The target was a RidA family protein from Bacteroidota.

Target sequence: MQKQSFDPWVWGKSTNSAQAVEVTDVKGTLYCSGQVAIDENGVPSNEDMRSQLIQTIKNLEKLISESGYESKNIVRLNVYTTSVNDFFSTCMDVYVPFLKTNGIEQATTLLEVKGLFATLTVELEATVVK

Starting antibody Fv, numbered sequentially along each chain: VH: EVQLVQSGAEVKKPGASVKVSCKASGYNLIHQMISWVRQAPGQRLEWMGYIIFASGKTKYNEKFTGRVTITRDTSASTAYMELSSLRSEDTAVYYCARFGYDPFDLDLDYFSYWGQGTLVTVSS VL: DIQMTQSPSSLSASVGDRVTITCRASQDIDDFLNWYQQKPGKAPKLLLYYADNLQSGVPSRFSGSGSGTDYTLTISSLQPEDFATYFCQQSFSPPFTFGGGTKVEIK

This is the structural model for those sequences.
């Protein structure tokens, strides 16, 4: 598997993502369902968005690892949030280290949505390759 | 650069209230939170709470919830911390601090910027 | 509340020495730990976040390590300007509690 990131504009550096990611010679592709802050018993969190993101990342990492993939090979990560302002204001010290620590160079769409499951406020959808 | 400029030192009697201001300049605060942290003489830093600047949503340390109120004025780019029912042990330097990312900063990184501190002295 | 225990409370070292400061949390904080430097009369300055991420503009002689409940700040070669008190802070969940501090004195 070969990966290449494309960043044709200087302003793209501040987005915590690549403008495009090309993958070739792929041996497998994992399409993850959106992950949210739900515990092992299916109970959604009532915590704030930042705490929900911490749990969401743990759920995503567990899913990727148990599927035989590696978080470093996330090539697309979509972010859905009920408030873009709350996400940028309170979540970046969780989101940025997740990307940096795993060496993730991904394409991203970040969207504000009217609602998520139950009272949840943030959701991550990953595509991983190997 | 973000600069956080706090109001001047205050001397108060026990039972009074104090309101400390923290004015931001240089950048838009729309995607930022402002935290308040205090440090009594010779003591560790103590987180008091934050406000999400755009929405006005707050989170407080339960130790202070009955006495602390954090607010902001978006038109003045200013956050406020009010502490009521002052006691001598509330004598401290009170700091505001900005945490978060500016998505228009080309050197996007996690950062914190602190105000200069405001000494509040509570004495009989 | 998550309690943060920091050691030593003070130390003396010479310029060029390797200095190690430890911080222990009362529960797993999942690497959500910050390190600050504070000089007398000044506000704290962030050195590291998320255990080992160096803040922009901080010299590379500062490094962080650890996981779970036990974390370490290392200054690889102490400089005269590193005379200060160092604090850890957990950023895992509110209230975001601080360690008691380590005063570093340069001989």
């Amino acid at each position: 598997m070969q990966k290449q990131s494309f960043d044709p504009w200087v302003w793209g550096k501040s987005t915590n993502s690549a403008q495009a990611v090309e993958v070739t010679d792929v041996k497998g592709t994992l399409y993850c369902s959106g992950q949210v802050a739900i515990d092992e018993n299916g109970v959604p969190s009532n915590e704030d968005m930042r705490s929900q993101l911490i749990q969401t990342i743990k759920n995503l990492e567990k899913l990727i690892s148990e599927s035989g993939y590696e978080s470093k090979n996330i090539v697309r990560l979509n972010v859905y949030t009920t408030s873009v302002n709350d996400f940028f204001s309170t979540c970046m010290d969780v989101y940025v280290p997740f990307l940096k620590t795993n060496g993730i160079e991904q394409a991203t769409t970040l969207l504000e949505v009217k609602g998520l499951f139950a009272t949840l406020t943030v959701e991550l959808e990953a595509t991983v390759v190997k | 650069e973000v600069q956080l400029v706090q109001s001047g030192a205050e001397v108060k009697k026990p039972g009074a209230s104090v309101k400390v201001s923290c004015k931001a300049s240089g950048y838009n605060l729309i995607h930022q939170m402002i935290s308040w942290v205090r440090q009594a003489p010779g003591q560790r830093l103590e987180w008091m709470g934050y406000i999400i600047f755009a929405s006005g949503k707050t989170k407080y340390n339960e130790k202070f919830t009955g006495r602390v109120t954090i607010t902001r004025d978006t038109s003045a780019s200013t956050a406020y911390m009010e502490l009521s029912s002052l006691r001598s042990e509330d004598t401290a330097v009170y700091y505001c601090a900005r945490f978060g990312y500016d998505p228009f900063d080309l050197d996007l990184d996690y950062f914190s910027y602190w105000g200069q501190g405001t000494l509040v002295t509570v004495s009989s | 509340d998550i309690q943060m225990t920091q050691s030593p409370s003070s130390l003396s070292a010479s310029v060029g020495d390797r200095v190690t400061i430890t911080c222990r949390a009362s529960q797993d904080i999942d690497d959500f730990l910050n390190w600050y430097q504070q000089k007398p009369g000044k506000a704290p300055k962030l050195l590291l976040y998320y255990a080992d991420n160096l803040q922009s503009g901080v010299p590379s002689r500062f490094s962080g390590s650890g996981s779970g409940t036990d974390y370490t700040l290392t200054i690889s070669s102490l400089q005269p300007e590193d005379f200060a008190t160092y604090f850890c802070q957990q950023s895992f969940s509110p209230p975001f509690t601080f360690g008691g501090g380590t005063k570093v004195e340069i001989k």

All structures and binding effects described here were computed rather than measured.

## Step 1: heavy Y101D and light F32A

Heavy Y101, in CDR-H3, rested against target M92, and light F32, in CDR-L1, against target I54 and V94. The variant was predicted to be a far worse binder than the starting design, which remained the current lead. It could not be placed reliably on the target. Stripping aromatic rings from these hydrophobic helix residues was a likely cause.

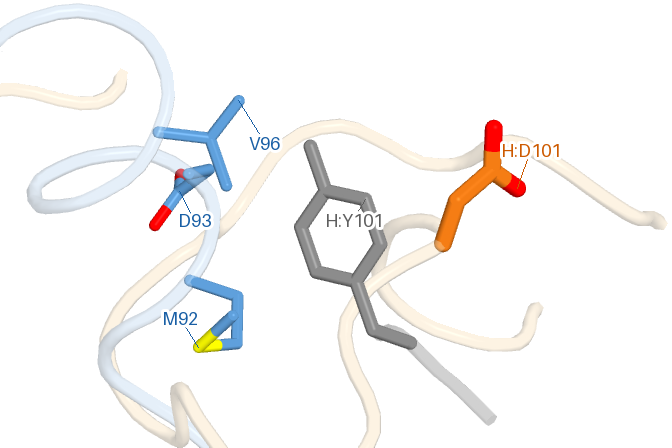
Heavy Y101D near target M92, D93 and V96, overlaid on the earlier pose, with the old side chain gray, the new one orange and target residues blue. Each close-up shows one of several predicted models, with close polar atoms joined by dashes; the description keeps to bonds found in a majority of the models.

## Step 2: heavy Y50S and L108Q

Heavy Y50, in CDR-H2, grazed target D48, while heavy L108, in CDR-H3, had no lasting contact. Predicted binding was roughly tied with the current lead, which was retained. Neither new residue engaged the target, although heavy K59 gained a salt bridge to target D48 and heavy Y101 a main-chain hydrogen bond to target F88. The replaced side chains had probably contributed little.

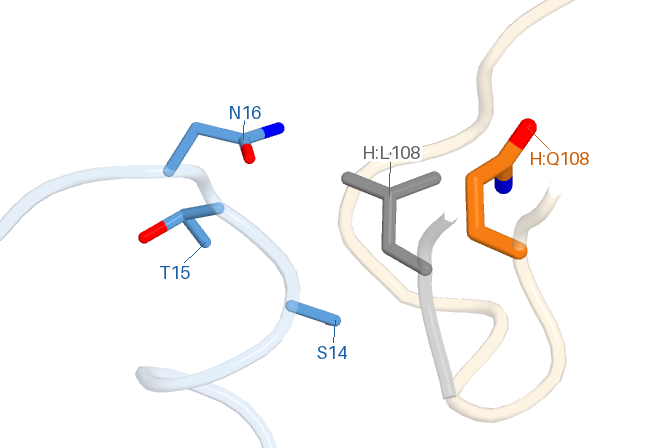
Heavy L108Q with target S14, T15 and N16.

## Step 3: heavy Y101D and light F32Y

Heavy Y101, against target M92, again became aspartate, while light F32, against target I54 and V94, gained a hydroxyl. Predicted binding was much lower, and the variant was dropped. Both residues kept those partners, and heavy D101 hydrogen-bonded to target N16. Other heavy-chain residues gained packing with target F88 and T90, but contacts with target R50, D93 and K100 were lost. Placing a charge or hydroxyl against nonpolar surface may have been costly.

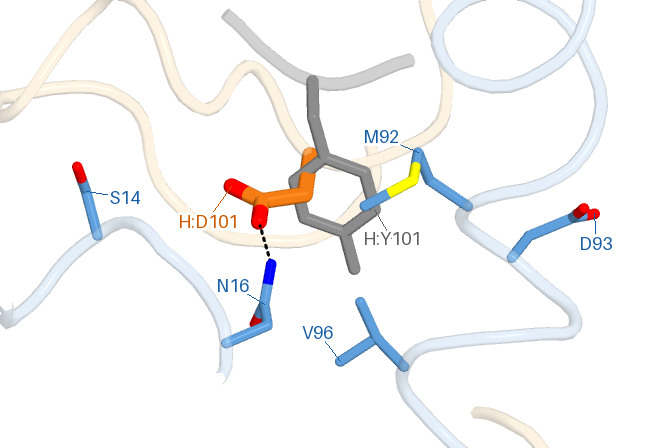
Heavy Y101D with target S14, N16, M92, D93 and V96.

## Step 4: heavy H31Y and M33H

In CDR-H1, heavy H31 hydrogen-bonded to target N85, lay against target F88 and bonded through its backbone to target S89. Heavy M33 only brushed target S89 and T90. The target was expected to be bound better by this variant, which became the current lead.

Heavy Y31 gave up the hydrogen bonds and lay against target N85 and F88. Heavy H33 hydrogen-bonded to the backbone of target S89, and heavy K59 paired with target D48. A broader ring and a polar replacement for a loosely engaged methionine plausibly suited this partly polar helix, but their effects were not separated.

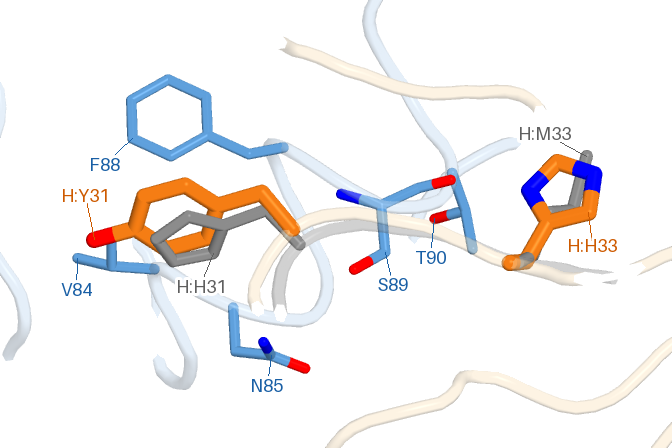
Heavy H31Y and M33H with target V84, N85, F88, S89 and T90.

## Step 5: heavy K59T and G100S

Heavy K59, in CDR-H2, formed the salt bridge to target D48, and heavy G100, in CDR-H3, skimmed target F88 and S89. In the prediction, the pair seemed inconsequential for binding and was not kept. The bridge disappeared, heavy S100 hydrogen-bonded to the backbone of target D93, and heavy Y101 traded contacts with target S14 and F88 for V96. Either the bridge mattered little or the gains offset it.

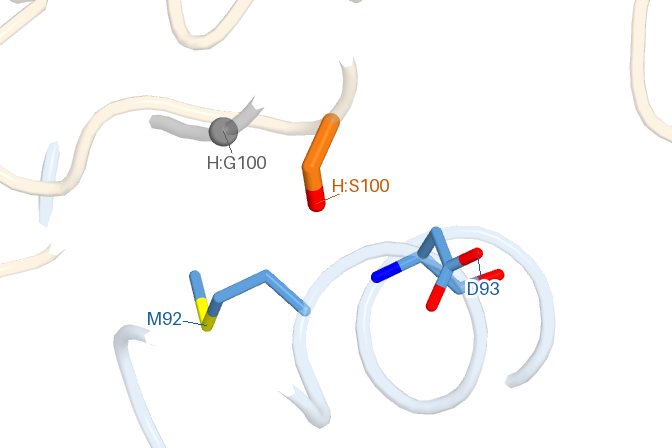
Heavy G100S with target M92 and D93, the old binder overlaid on the new pose.

## Step 6: heavy A54N and D109V

Heavy A54, in CDR-H2, lightly touched target N85. Heavy D109, in CDR-H3, lay against target V96 and formed a salt bridge with target K100. The variant was predicted to be about as good a binder as the current lead, which stood. Heavy N54 settled against target N85, and heavy V109 kept only the packing. The bridge appeared dispensable, perhaps because water competes well for exposed charges.

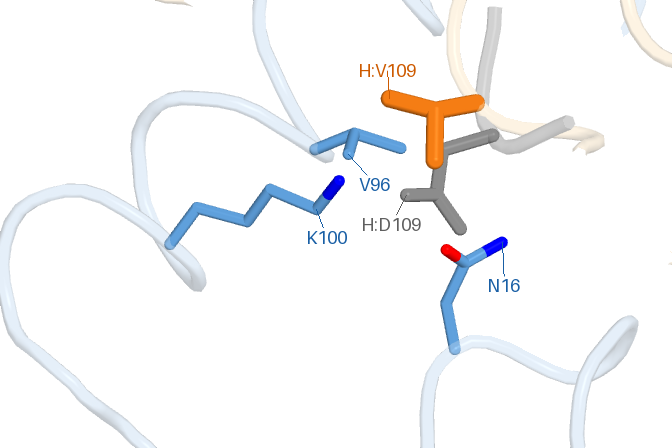
Heavy D109V with target N16, V96 and K100.

## Step 7: heavy G100A and light F32P

Heavy G100 sat at the edge of target F88 and S89, and light F32 covered target I54 and V94. The computed comparison gave a large advantage to the current lead, which was kept. No dependable binding pose emerged. Since heavy position 100 had accepted serine, suspicion fell mainly on the proline, which removed an aromatic ring and could have distorted CDR-L1.

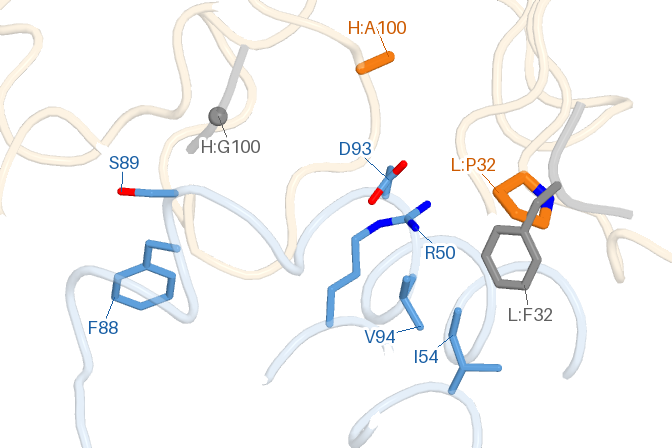
Light F32P and heavy G100A, overlaid on the earlier pose, with target R50, I54, F88, S89, D93 and V94.

## Step 8: heavy I30T and D109E

Heavy I30, in CDR-H1, hydrogen-bonded through its backbone to target N85, while heavy D109 contacted target V96 and K100. Modelled binding held steady, and the current lead was unchanged. Heavy T30 preserved the bond, which required no particular side chain. Heavy E109 kept the charge but lost both contacts, again suggesting that they mattered little.

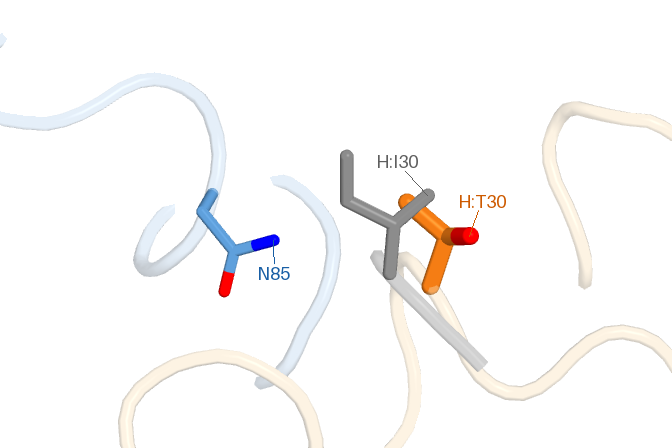
Heavy I30T with target N85.

## Step 9: heavy A54G and D109E

Heavy A54 made slight contact with target N85, and heavy D109 met target V96 and K100. The target was expected to be bound about as well as by the current lead, so neither substitution was adopted. Heavy G54 still grazed target N85, and heavy E109 again disengaged. At target S89, packing by heavy I52 appeared and a backbone bond from heavy Q32 vanished. Both substituted positions seemed peripheral.

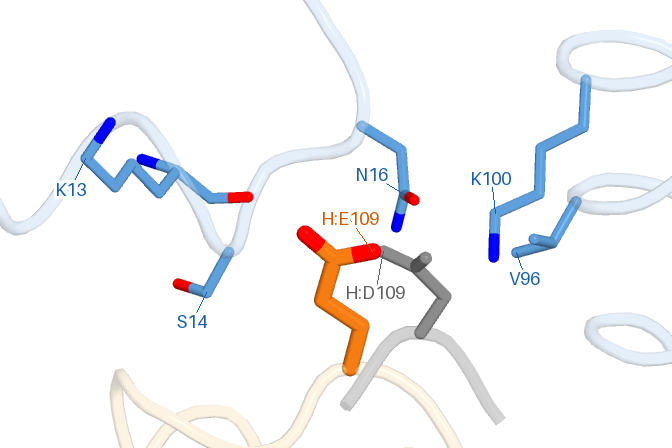
Heavy D109E with target K13, S14, N16, V96 and K100.

## Step 10: heavy Y31K and Y101R

Heavy Y31 lay against target N85 and F88. Heavy Y101 contacted target S14, F88 and M92, with hydrogen bonds to the S14 and F88 backbones. The substitutions appeared highly unfavorable to predicted binding and were discarded.

Heavy K31 kept its packing and added backbone bonds to target S89. Heavy R101 kept the hydrogen bonds and added another to target N16, but of its packing partners retained only target M92. Flexible, charged side chains were probably poor replacements for rings beside nonpolar target F88 and M92.

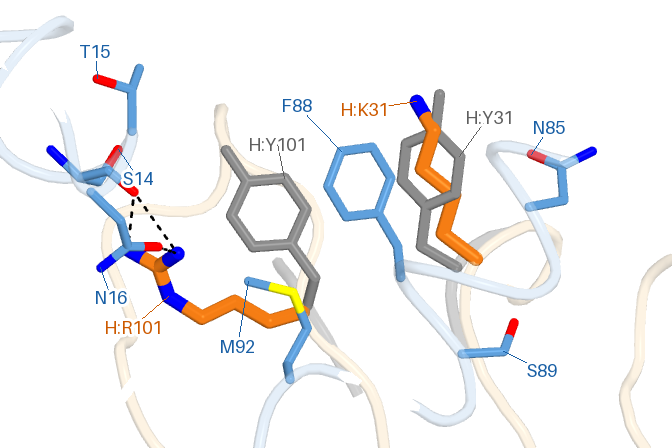
Heavy Y101R and Y31K with target S14, T15, N16, N85, F88, S89 and M92.

## Step 11: heavy F99L and light F92N

Heavy F99, in CDR-H3, brushed target S89, and light F92, in CDR-L3, hydrogen-bonded through its backbone to target R50. The variant was predicted to be a worse binder than the current lead and was set aside. Heavy L99 drew away from the target, while light N92 kept the bond. These small changes did not explain the loss, although either ring may have supported its loop.

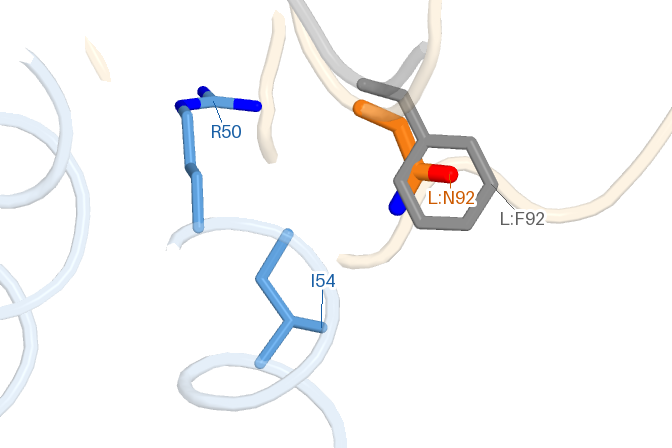
Light F92N with target R50 and I54.

## Step 12: heavy K57I and Y101G

Heavy K57, in CDR-H2, formed a salt bridge with target D86, and heavy Y101 spanned target S14, F88 and M92. Predicted binding strongly favored the current lead, which stayed. Heavy I57 lost the bridge, and heavy G101 only skimmed target F88 and M92. Other CDR-H3 residues gained packing with target F88, D93 and V96, but apparently could not make up for the missing ring and bridge.

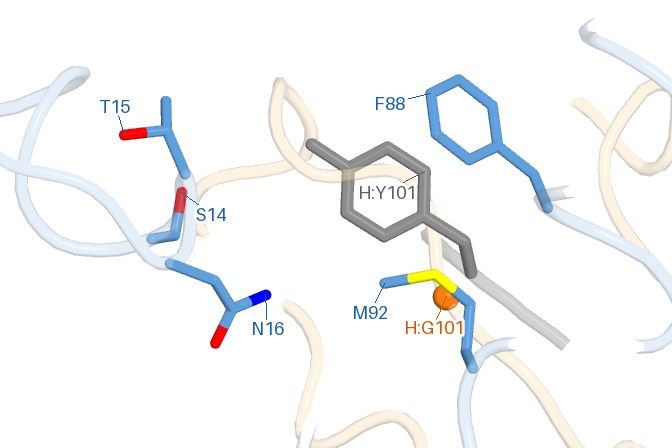
Heavy Y101G with target S14, T15, N16, F88 and M92.

## Step 13: heavy G100L and Y101S

Heavy G100 lay marginally against target F88 and S89, next to heavy Y101 and its contacts with target S14, F88 and M92. Computed binding was lower, and the variant was not retained. Heavy L100 found no stable partner, and heavy S101 scarcely reached target M92, though heavy P103 gained contact with target F88. The neighboring leucine evidently could not take over the tyrosine's packing.

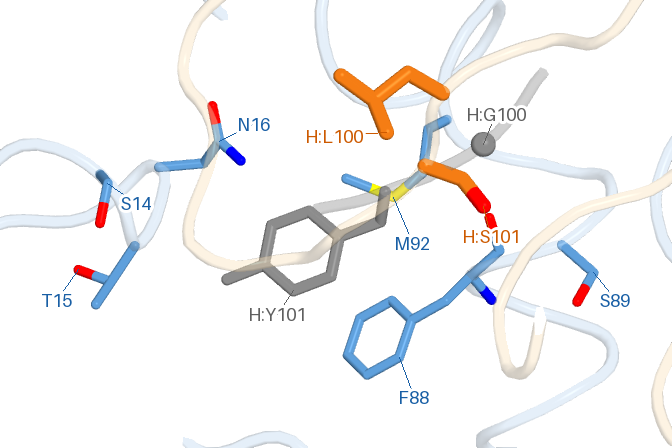
Heavy Y101S and G100L with target S14, T15, N16, F88, S89 and M92.

## Step 14: heavy L108N and F111K

Neither heavy L108 nor heavy F111, both in CDR-H3, had a persistent contact with the target. The target was expected to be bound better by the variant, which became the current lead.

Heavy N108 lay against target S14, hydrogen-bonded to target N16 and bonded through its backbone to target K100. Heavy K111 stayed unengaged. Heavy Y101 shifted its contacts from target S14 and F88 toward D93 and V96, and light Y49 left target P97. A short amide plausibly fitted this polar patch, where the longer glutamine of step 2 had not engaged, but heavy K111 may also have reshaped the loop.

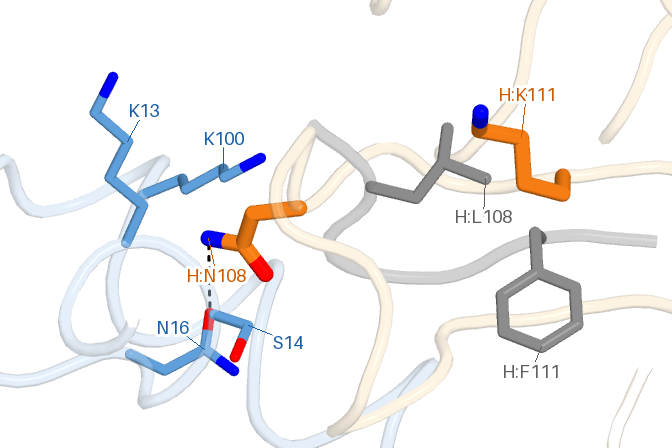
Heavy L108N and F111K with target K13, S14, N16 and K100.

## Step 15: heavy I30T and S55N

Heavy I30 bonded through its backbone to target N85, and heavy S55, in CDR-H2, lightly touched target N85 and D86. The pair seemed to make little difference to predicted binding and was not carried forward. Heavy T30 kept the backbone bond, and heavy N55 hydrogen-bonded to target D86. That bond may simply have replaced one to water.

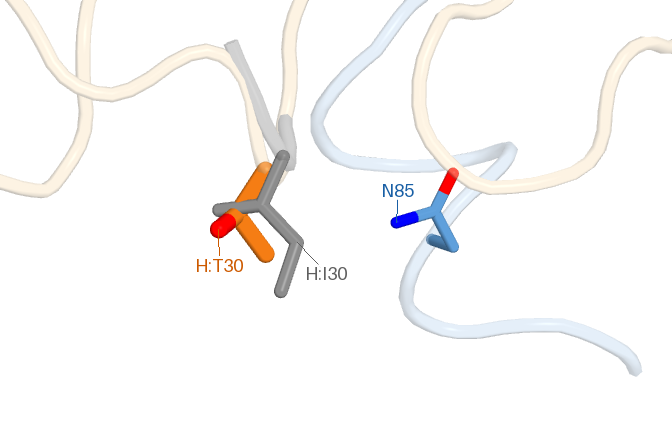
Heavy I30T with target N85.

## Step 16: heavy I52Q and light F32W

Heavy I52, in CDR-H2, rested against target S89 and T90, and light F32 against target I54 and V94. The variant was predicted to be a far worse binder than the current lead and was rejected. Both residues kept their partners, heavy Q52 added a hydrogen bond to target D86, and light D30 gained packing with target K58. The contacts did not account for the drop; crowding by tryptophan or burial of the glutamine amide were possible causes.

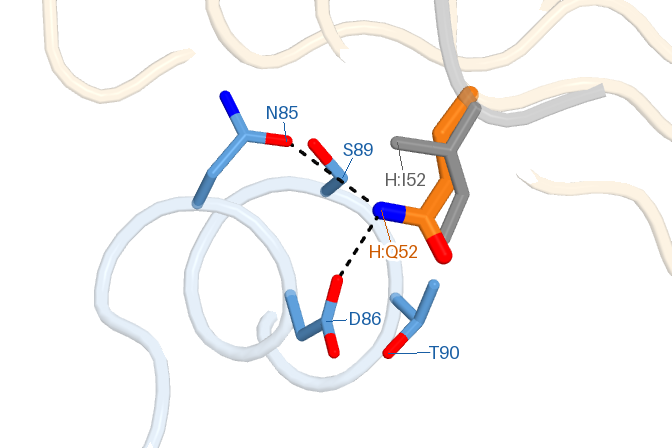
Heavy I52Q with target N85, D86, S89 and T90.

## Final design and target preferences

The best design was that of step 14, which carried heavy H31Y, M33H, L108N and F111K. It had a confidently modelled interface and was predicted to bind better than the starting design.

Final sequence: VH: EVQLVQSGAEVKKPGASVKVSCKASGYNLIYQHISWVRQAPGQRLEWMGYIIFASGKTKYNEKFTGRVTITRDTSASTAYMELSSLRSEDTAVYYCARFGYDPFDLDNDYKSYWGQGTLVTVSS VL: DIQMTQSPSSLSASVGDRVTITCRASQDIDDFLNWYQQKPGKAPKLLLYYADNLQSGVPSRFSGSGSGTDYTLTISSLQPEDFATYFCQQSFSPPFTFGGGTKVEIK

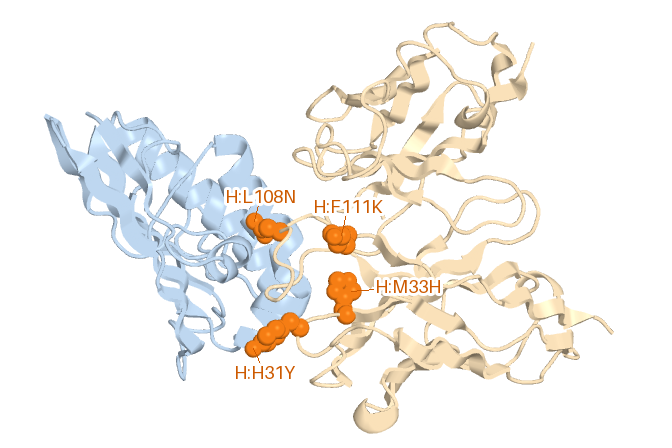
The final complex, with the target pale blue, the binder pale orange and side chains differing from the start as orange spheres.

The predictions favored aromatic cover for the target's hydrophobic helix residues: tyrosine at heavy 101 against target M92 and V96, phenylalanine at light 32 against target I54 and V94, and tyrosine at heavy 31 against target F88. Every variant altering heavy Y101 or light F32 fared worse, although each also carried a second substitution. Polar partners were favored nearby, with histidine at heavy 33 for the target S89 backbone and asparagine at heavy 108 for target N16, the latter accompanied by heavy K111.

Heavy positions 30, 54, 55, 59 and 109 tolerated the substitutions tried, and the salt bridges to target D48 and K100 appeared expendable. Heavy I52, K57 and F99 and light F92 were changed only in variants that lost ground, so retaining them was the safer reading. Overall, the predictions argued against small or charged residues at heavy 101, against shrinking or enlarging light F32, and against trading nonpolar packing for extra hydrogen bonds.